Designing a nanobody against a DUF2917 domain

The surface this nanobody covers is a patch of beta strands and adjoining loops on a DUF2917 domain-containing protein from Aquabacterium sp., where hydrophobic side chains lie among polar and charged ones. Every structure and every effect on binding described here is computed by a predictive model, and none is measured.

Target sequence: MPTPSWHCLPSGGVLRLSLRQGEVLLVRRGRLWLTREGDAVDHLLEAGRGHVSTCAESVVVEAVGAQPCGFERHSVCAVAGSGVVSAAGRG

Starting nanobody: QVQLQESGGGLVQAGGSLRLSCAASGRTDSIFLMAWFRQTPGKEREFVAAIIVDNNRPLYADSVKGRLTISRGNAKNTVSLQMNVLKPDDTAVYYCAALEFDRYESTYYWGQGTQVTVSS

Folding the sequences together gives this model.
């Protein structure tokens, strides 16, 4: 059972994340600008949208616009593999 | 609540093809993505493919690109995994997963898995 971690970035806040294959970022509020390491293409994720990592990767995310961004990180591999528990519990 | 029902697993010769299906039932209006994972004994569960329900956008692990294809079924929040040019290394239990995303919470649901065995 995946246990997502919750992140809240103030407007303009930046966070670097190391994602494993199969991890999902879900934007619940605000807008998240996502840049993959080594890739010139940026991705804008609005509330209700998400990013699925197809490989181990480093990404930089930024809360853009006037509002803060709330998003979840779901580590599906941790649920499937070793019984490692990610952050926040069931809703 | 979401229930996932997998079908289509079985025994197949190397080089053959197999199509897995997964149907979601229950509260399906908030499903964000449906995905396939696979697992061999003694190893971690491996991401295979996902499809984002909103726009039917498929995503694949690098290890399966070109041989496995995820697609939406006809209706009823169904996804299929078409598996071509199968190799013994594709032998695994294949799990369907769905990620529900509603205004209050997000929840993963898992099927019980279906065995795929590829013989020489």
């Amino acid at each position: 059972m995946p246990t997502p971690s919750w992140h809240c970035l103030p407007s303009g806040g930046v966070l670097r994340l190391s994602l494993r294959q199969g991890e999902v970022l879900l934007v619940r509020r605000g807008r998240l600008w996502l840049t993959r390491e080594g890739d010139a293409v940026d991705h804008l994720l609005e509330a209700g949208r998400g990013h699925v990592s197809t490989c181990a990767e480093s990404v930089v995310v930024e809360a853009v616009g006037a509002q803060p961004c709330g998003f979840e990180r779901h580590s599906v591999c941790a649920v499937a593999g070793s019984g490692v528990v990610s952050a926040a519990g069931r809703g | 609540q979401v229930q996932l029902q997998e079908s289509g697993g079985g025994l197949v010769q190397a080089g053959g093809s197999l199509r897995l299906s997964c149907a979601a039932s229950g509260r399906t209006d908030s499903i964000f993505l449906m995905a396939w994972f696979r697992q061999t004994p003694g190893k971690e569960r491996e991401f295979v493919a996902a499809i984002i329900v909103d726009n039917n956008r498929p995503l694949y692990a690098d290890s399966v690109k070109g041989r496995l294809t995820i697609s939406r079924g006809n209706a009823k929040n169904t996804v299929s995994l078409q598996m071509n040019v199968l190799k013994p290394d594709d032998t695994a239990v294949y799990y369907c997963a769905a990620l529900e995303f509603d205004r209050y919470e997000s929840t993963y649901y898992w099927g019980q898995g279906t065995q795929v065995t590829v013989s020489s």

Residues are numbered sequentially along each chain, not by an antibody scheme. All substitutions are in the binder, mostly in its three binding loops, CDR1 to CDR3. Each variant is made from and compared with the current lead, which at first is the starting nanobody.

1. Problem: What happens when CDR3 receives a larger aromatic ring, Y to W at position 104? Solution: Predicted binding is about the same. The tyrosine only grazes the target's R28, and the tryptophan makes no lasting contact with the target. At the fringe of the interface, a bigger ring seems to have little to lie against. The starting nanobody remains the current lead.

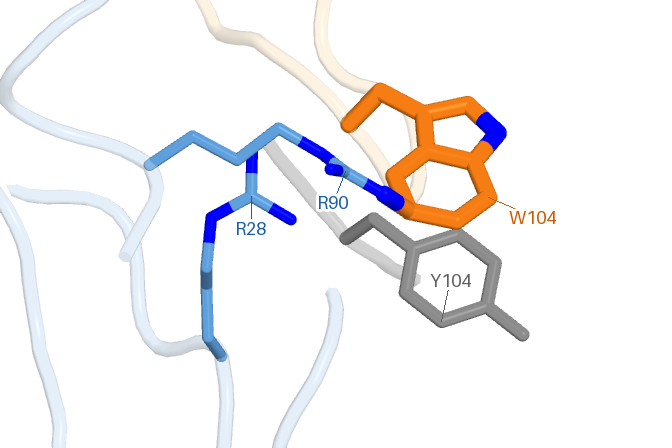
Y to W at position 104 near the target's R28 and R90, with the old side chain gray, the new one orange and target residues blue. In every panel, a dashed line is a polar contact in that particular model; the description keeps to bonds found in a majority of the models.

2. Problem: How does the binder fare with L to I at position 33 in CDR1, N to Y at 55 in CDR2, and E to A at 105 and Y to L at 108 in CDR3? Solution: Predicted affinity decreases, and the variant cannot be placed reliably on the target. In the current lead, L33 brushes the target's V24 and V52, N55 has no regular partner, E105 forms a backbone hydrogen bond with the target's R28, and Y108 rests against the target's H74. Losing that ring could matter, but the four effects cannot be separated. None of the substitutions is kept.

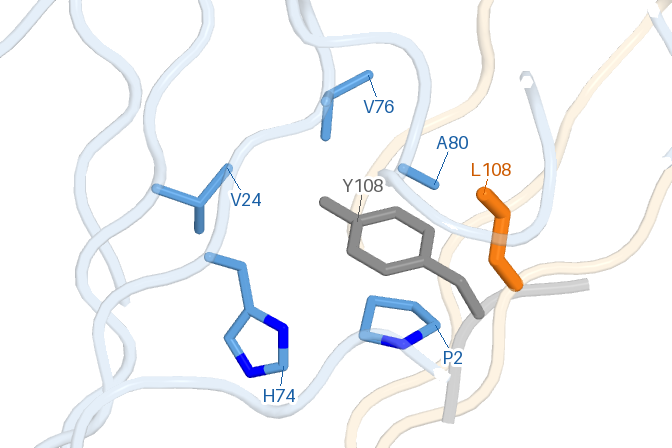
Y to L at position 108, shown with target residues including V24, H74 and V76.

3. Problem: What does L to E at position 99, near the start of CDR3, do? Solution: It is predicted to diminish binding, and no dependable binding pose emerges. The leucine lies against the target's V24 and L26. Glutamate would bring a charge to these hydrophobic side chains, shedding water without an obvious partner in return, which probably explains the loss. L99 stays.

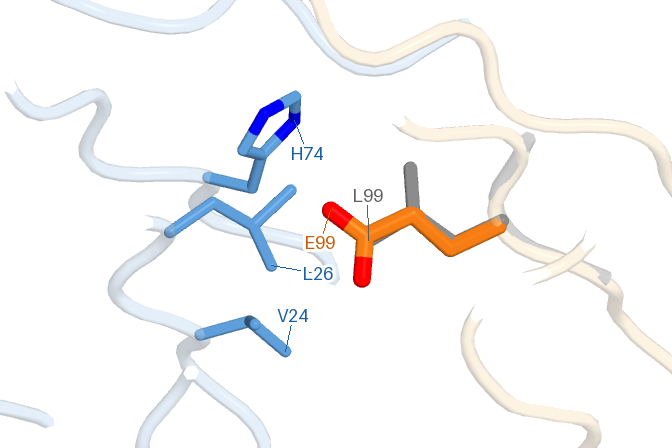
L to E at position 99, laid onto the earlier pose beside the target's V24, L26 and H74.

4. Problem: What follows from removing a single hydroxyl in CDR3, Y to F at position 108? Solution: Predicted binding is much stronger. Where the tyrosine meets only the target's H74, the phenylalanine also reaches its M1, V24 and V76. A hydroxyl is costly to bury without a hydrogen bond, so the plain ring plausibly settles more easily among these largely nonpolar neighbours. This variant becomes the current lead.

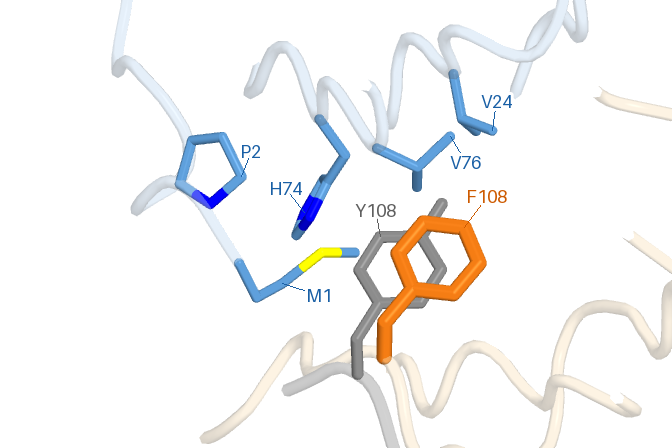
Y to F at position 108, with the target's M1, P2, V24, H74 and V76.

5. Problem: How do four CDR3 substitutions act together: F to L at position 101, D to A at 102, S to G at 106 and F to I at 108? Solution: The variant is far inferior by the score, and its position on the target is uncertain. In the current lead, F101 covers the target's L26, R28 and G48, and D102 makes a backbone hydrogen bond with R28. The binder's S106 hydrogen bonds to the target's R28, E72 and H74, while F108 holds the hydrophobic contacts just described. Two flat rings and a well-connected hydroxyl vanish at once, so no single cause can be assigned. The current lead stands.

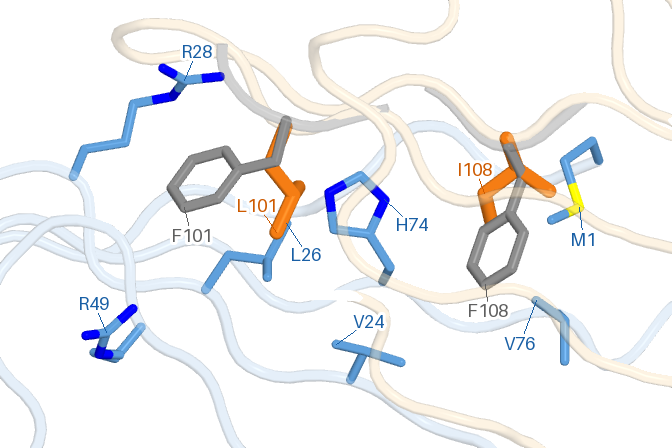
F to I at position 108 and F to L at 101, laid onto the earlier pose near target residues including V24, L26, R28 and H74.

6. Problem: What is the effect of L to T at position 59 in CDR2? Solution: Predicted affinity decreases sharply, and the model finds no convincing way to dock the variant. The leucine sits against the target's V52 and T54. Threonine is shorter and more polar, so it probably cannot supply the same hydrophobic cover. L59 is retained.

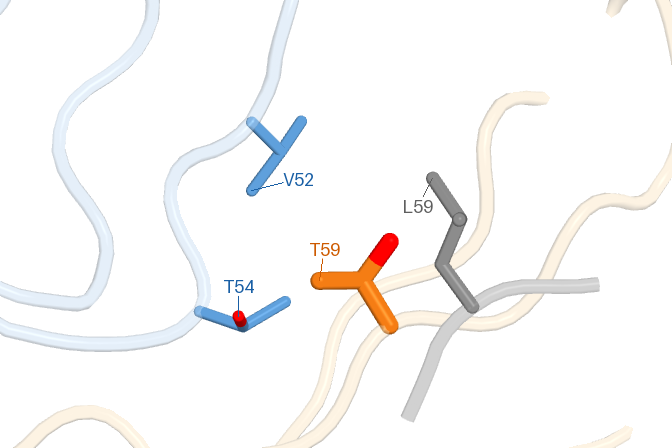
L to T at position 59, beside the target's V52 and T54.

7. Problem: What comes of F to P at position 32 in CDR1, together with L to P at 99, S to G at 106 and T to V at 107 in CDR3? Solution: Predicted binding is much weaker, with no trustworthy arrangement of the two chains. In the current lead, F32 touches the target's L26 and R49, and L99 touches its V24 and L26. The binder's S106 supplies hydrogen bonds, while T107 only skims the target's H74. The prolines replace two side chains that cover L26 and may also distort the loops, although the loss belongs to the set as a whole. The variant is dropped.

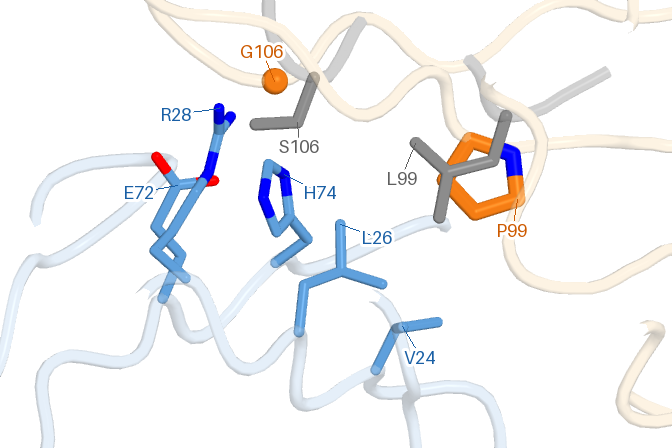
S to G at position 106 and L to P at 99, with the target's V24, L26, R28, E72 and H74.

8. Problem: How does the binder respond to R to K at position 57 in CDR2, with E to K at 105 and T to E at 107 in CDR3? Solution: This combination is predicted to boost binding. Position 57 has no persistent target contact before or after, and position 107 gives up its faint touch on the target's H74. K105 keeps the backbone hydrogen bond to the target's R28 despite the reversed charge, as a bond made by the main chain can. The binder's S106 loses its own bond to R28. These contacts do not explain the gain, but all three substitutions pass into the current lead.

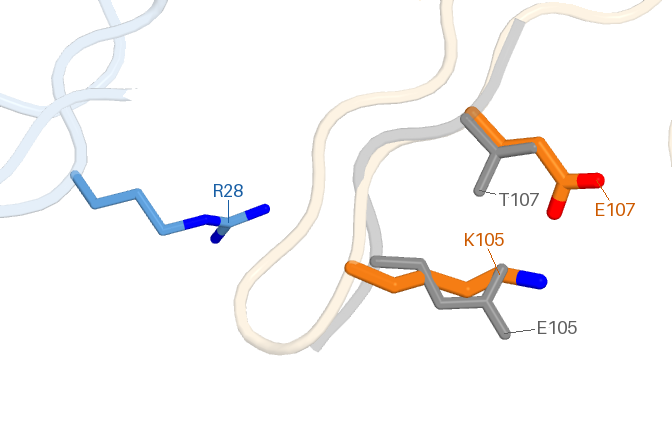
E to K at position 105 and T to E at 107, with the target's R28.

9. Problem: What does D to G at position 102 in CDR3 bring? Solution: The variant is inferior by the score. Glycine preserves the backbone hydrogen bond to the target's R28, but the surrounding contacts rearrange. The binder's S106 gains a bond to R28 and a backbone bond to E72 while losing its bond to H74. Meanwhile, the binder's L99 parts from the target's L26, and K105 loses its backbone bond to R28. Glycine's flexibility may let the loop slip into a less favorable shape. D102 stays.

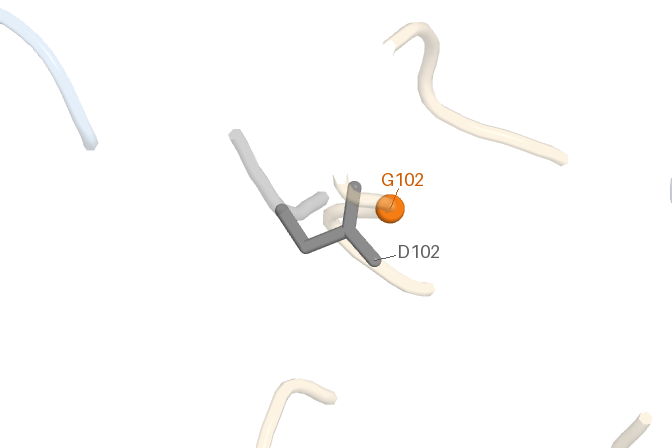
D to G at position 102, with the old binder laid onto the new pose and no target residue close enough to be drawn.

10. Problem: What happens with N to G at position 56 in CDR2? Solution: Predicted affinity decreases greatly. Neither the asparagine nor the glycine holds a contact with the target, so the interface offers no explanation. An effect on the shape of CDR2 is possible but unproven. The current lead keeps N56.

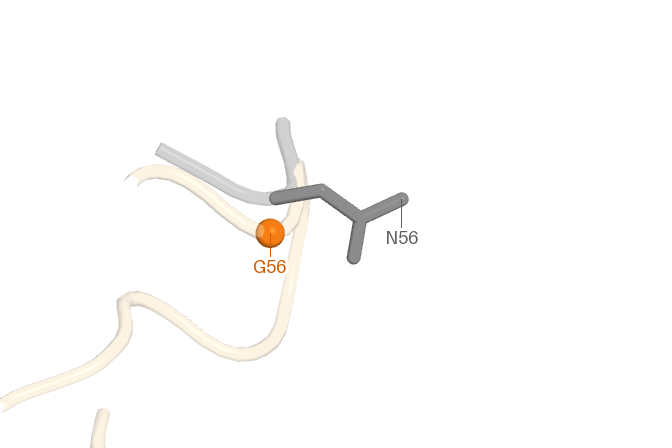
N to G at position 56, with no target residue close enough to be drawn.

11. Problem: What results from one substitution in each loop: D to S at position 29, I to T at 52 and Y to I at 104? Solution: Predicted binding is far weaker, and the binder shifts on the target. Position 29 stays out of regular contact, and position 104 still only grazes the target's R28. The new T52 meets the target's V52, which the isoleucine does not steadily do, but the binder's framework residue F47 loses that same valine. Another framework residue, W110, moves from the target's V76 to V79. The shift may cost more than the new contact offers. All three substitutions are set aside.

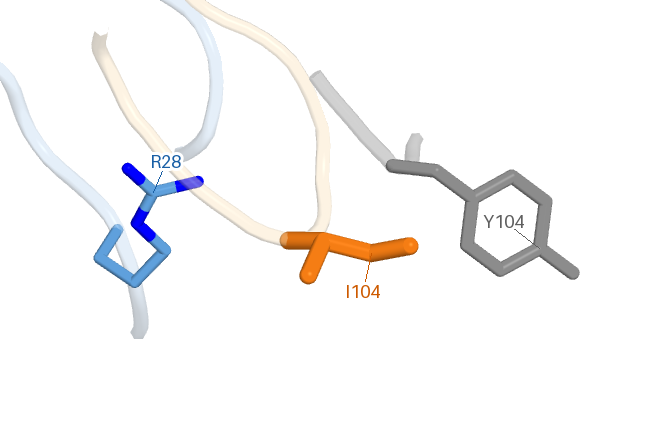
Y to I at position 104, beside the target's R28.

12. Problem: How does a variant fare with F to S at position 32 and L to I at 33 in CDR1, plus F to Y at 101 and K to Y at 105 in CDR3? Solution: It is predicted to diminish binding severely, and its pose cannot be trusted. In the current lead, F32 lies across the target's L26, R49 and G50, and L33 meets its V24. The binder's F101 covers the target's L26, R28 and G48, and K105 bonds through its backbone to R28. Making both residues over L26 more polar is a plausible cause, though no variant isolates it. The current lead is unchanged.

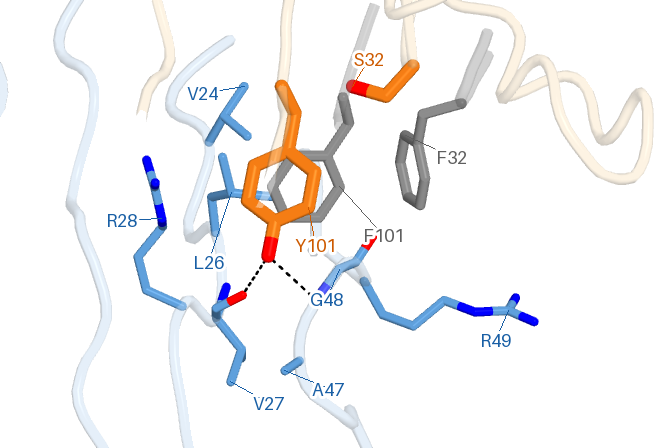
F to Y at position 101 and F to S at 32, with target residues including L26, R28, G48 and R49.

13. Problem: What does one added methyl group do in CDR3, S to T at position 106? Solution: The variant is markedly inferior by the score. Serine hydrogen bonds to the target's E72 and H74. Threonine bonds to R28 and E72 and presses against L26 and H74, while the binder's L33 loses the target's V24. The methyl group may crowd a snug site and redirect the hydroxyl, showing that touching more residues need not mean a better fit. S106 is kept.

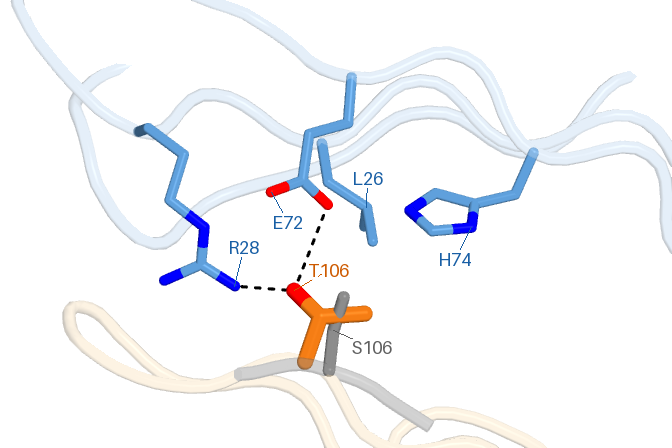
S to T at position 106, among the target's L26, R28, E72 and H74.

14. Problem: What is the effect of L to V at position 33 in CDR1? Solution: Predicted affinity decreases steeply. Leucine reaches the target's V24, whereas the shorter valine has no stable target contact. The binder's F32 also loses the target's R49, and its F47 loses V52. Leucine's length and shape appear to help seat the neighbouring side chains. L33 stays.

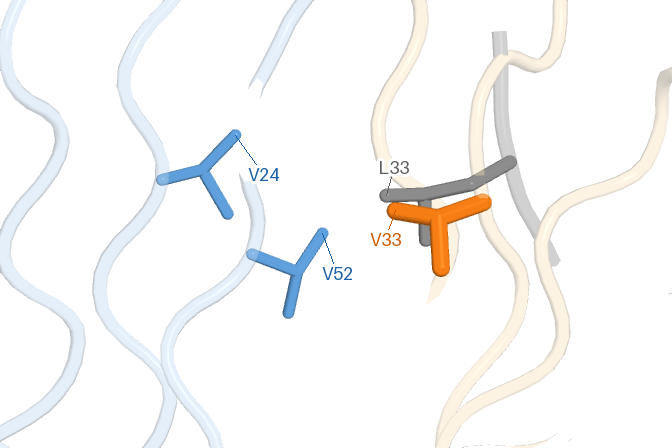
L to V at position 33, near the target's V24 and V52.

15. Problem: What comes of D to S at position 29 in CDR1, N to D at 55 in CDR2, and R to E at 103 and Y to I at 104 in CDR3? Solution: Predicted binding is stronger. Positions 29 and 55 make no sustained target contact in either form. Position 103 exchanges a backbone hydrogen bond with the target's R28 for a glancing touch, and position 104 remains marginal there. A more negative binder might suit the nearby arginine, but the contacts do not establish this. S29 and I104 also appear in variant 11, which points to T52 as a suspect in that loss, although the other differences prevent a firm conclusion. The current lead takes on all four substitutions.

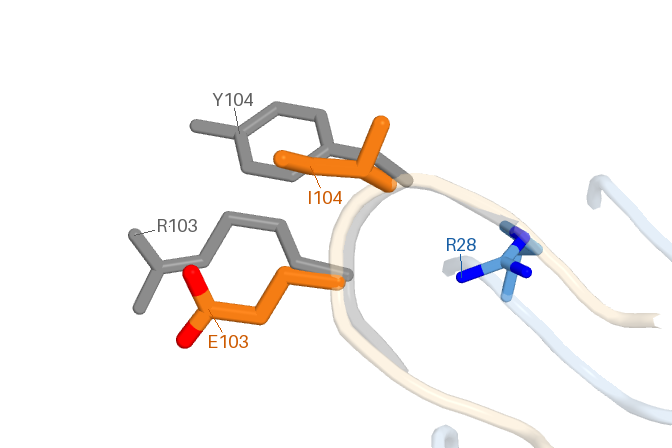
R to E at position 103 and Y to I at 104, with the target's R28.

16. Problem: What follows from P to T at position 58 in CDR2? Solution: Predicted binding is much weaker. Neither residue engages the target consistently, and the neighbouring L59 even gains a contact with the target's T54. The contacts therefore do not account for the loss, though proline's rigidity may help hold CDR2 in shape. P58 is retained.

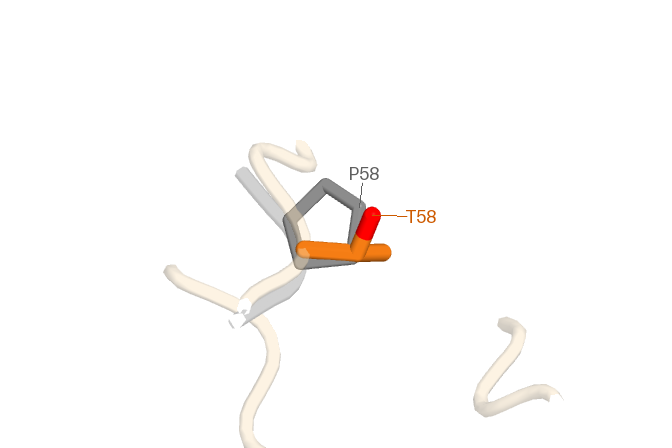
P to T at position 58, with no target residue close enough to be drawn.

The best design overall is variant 15, which carries forward the substitutions of variants 4 and 8. It is far superior to the starting nanobody by the score, and its modelled interface is moderately confident.

Final nanobody: QVQLQESGGGLVQAGGSLRLSCAASGRTSSIFLMAWFRQTPGKEREFVAAIIVDDNKPLYADSVKGRLTISRGNAKNTVSLQMNVLKPDDTAVYYCAALEFDEIKSEFYWGQGTQVTVSS

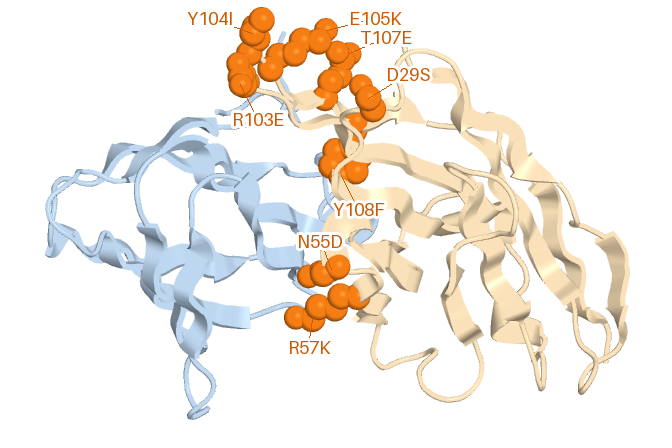
The whole final complex, with the target pale blue, the binder pale orange and side chains that differ from the start as orange spheres.

For this target, the predictions favor hydrophobic cover over the strand residues V24, L26 and V52. On the binder, that means leucines at 33, 59 and 99, alongside F32 and F101 over the target's L26. They favor phenylalanine over tyrosine at binder position 108, against the target's H74, the one clear gain traced to a single substitution. The framework extends the modelled interface: F37 and W110 meet the target's V76, F47 lies over its Q21, G22, V52 and T54, and E44 forms a salt bridge with its R20.

At the polar edge, the predictions favor a small serine at binder position 106 to hydrogen bond with the target's E72 and H74, and a CDR3 shape that lets the backbone at 102 and 105 bond to the target's R28. Binder positions 103 to 105 and 107 appear more open to change. The predictions argue against a charge at 99, shorter side chains at 33 or 59, added bulk at 106 and glycine at 102. They also favor keeping N56 and P58, even though neither holds the target directly.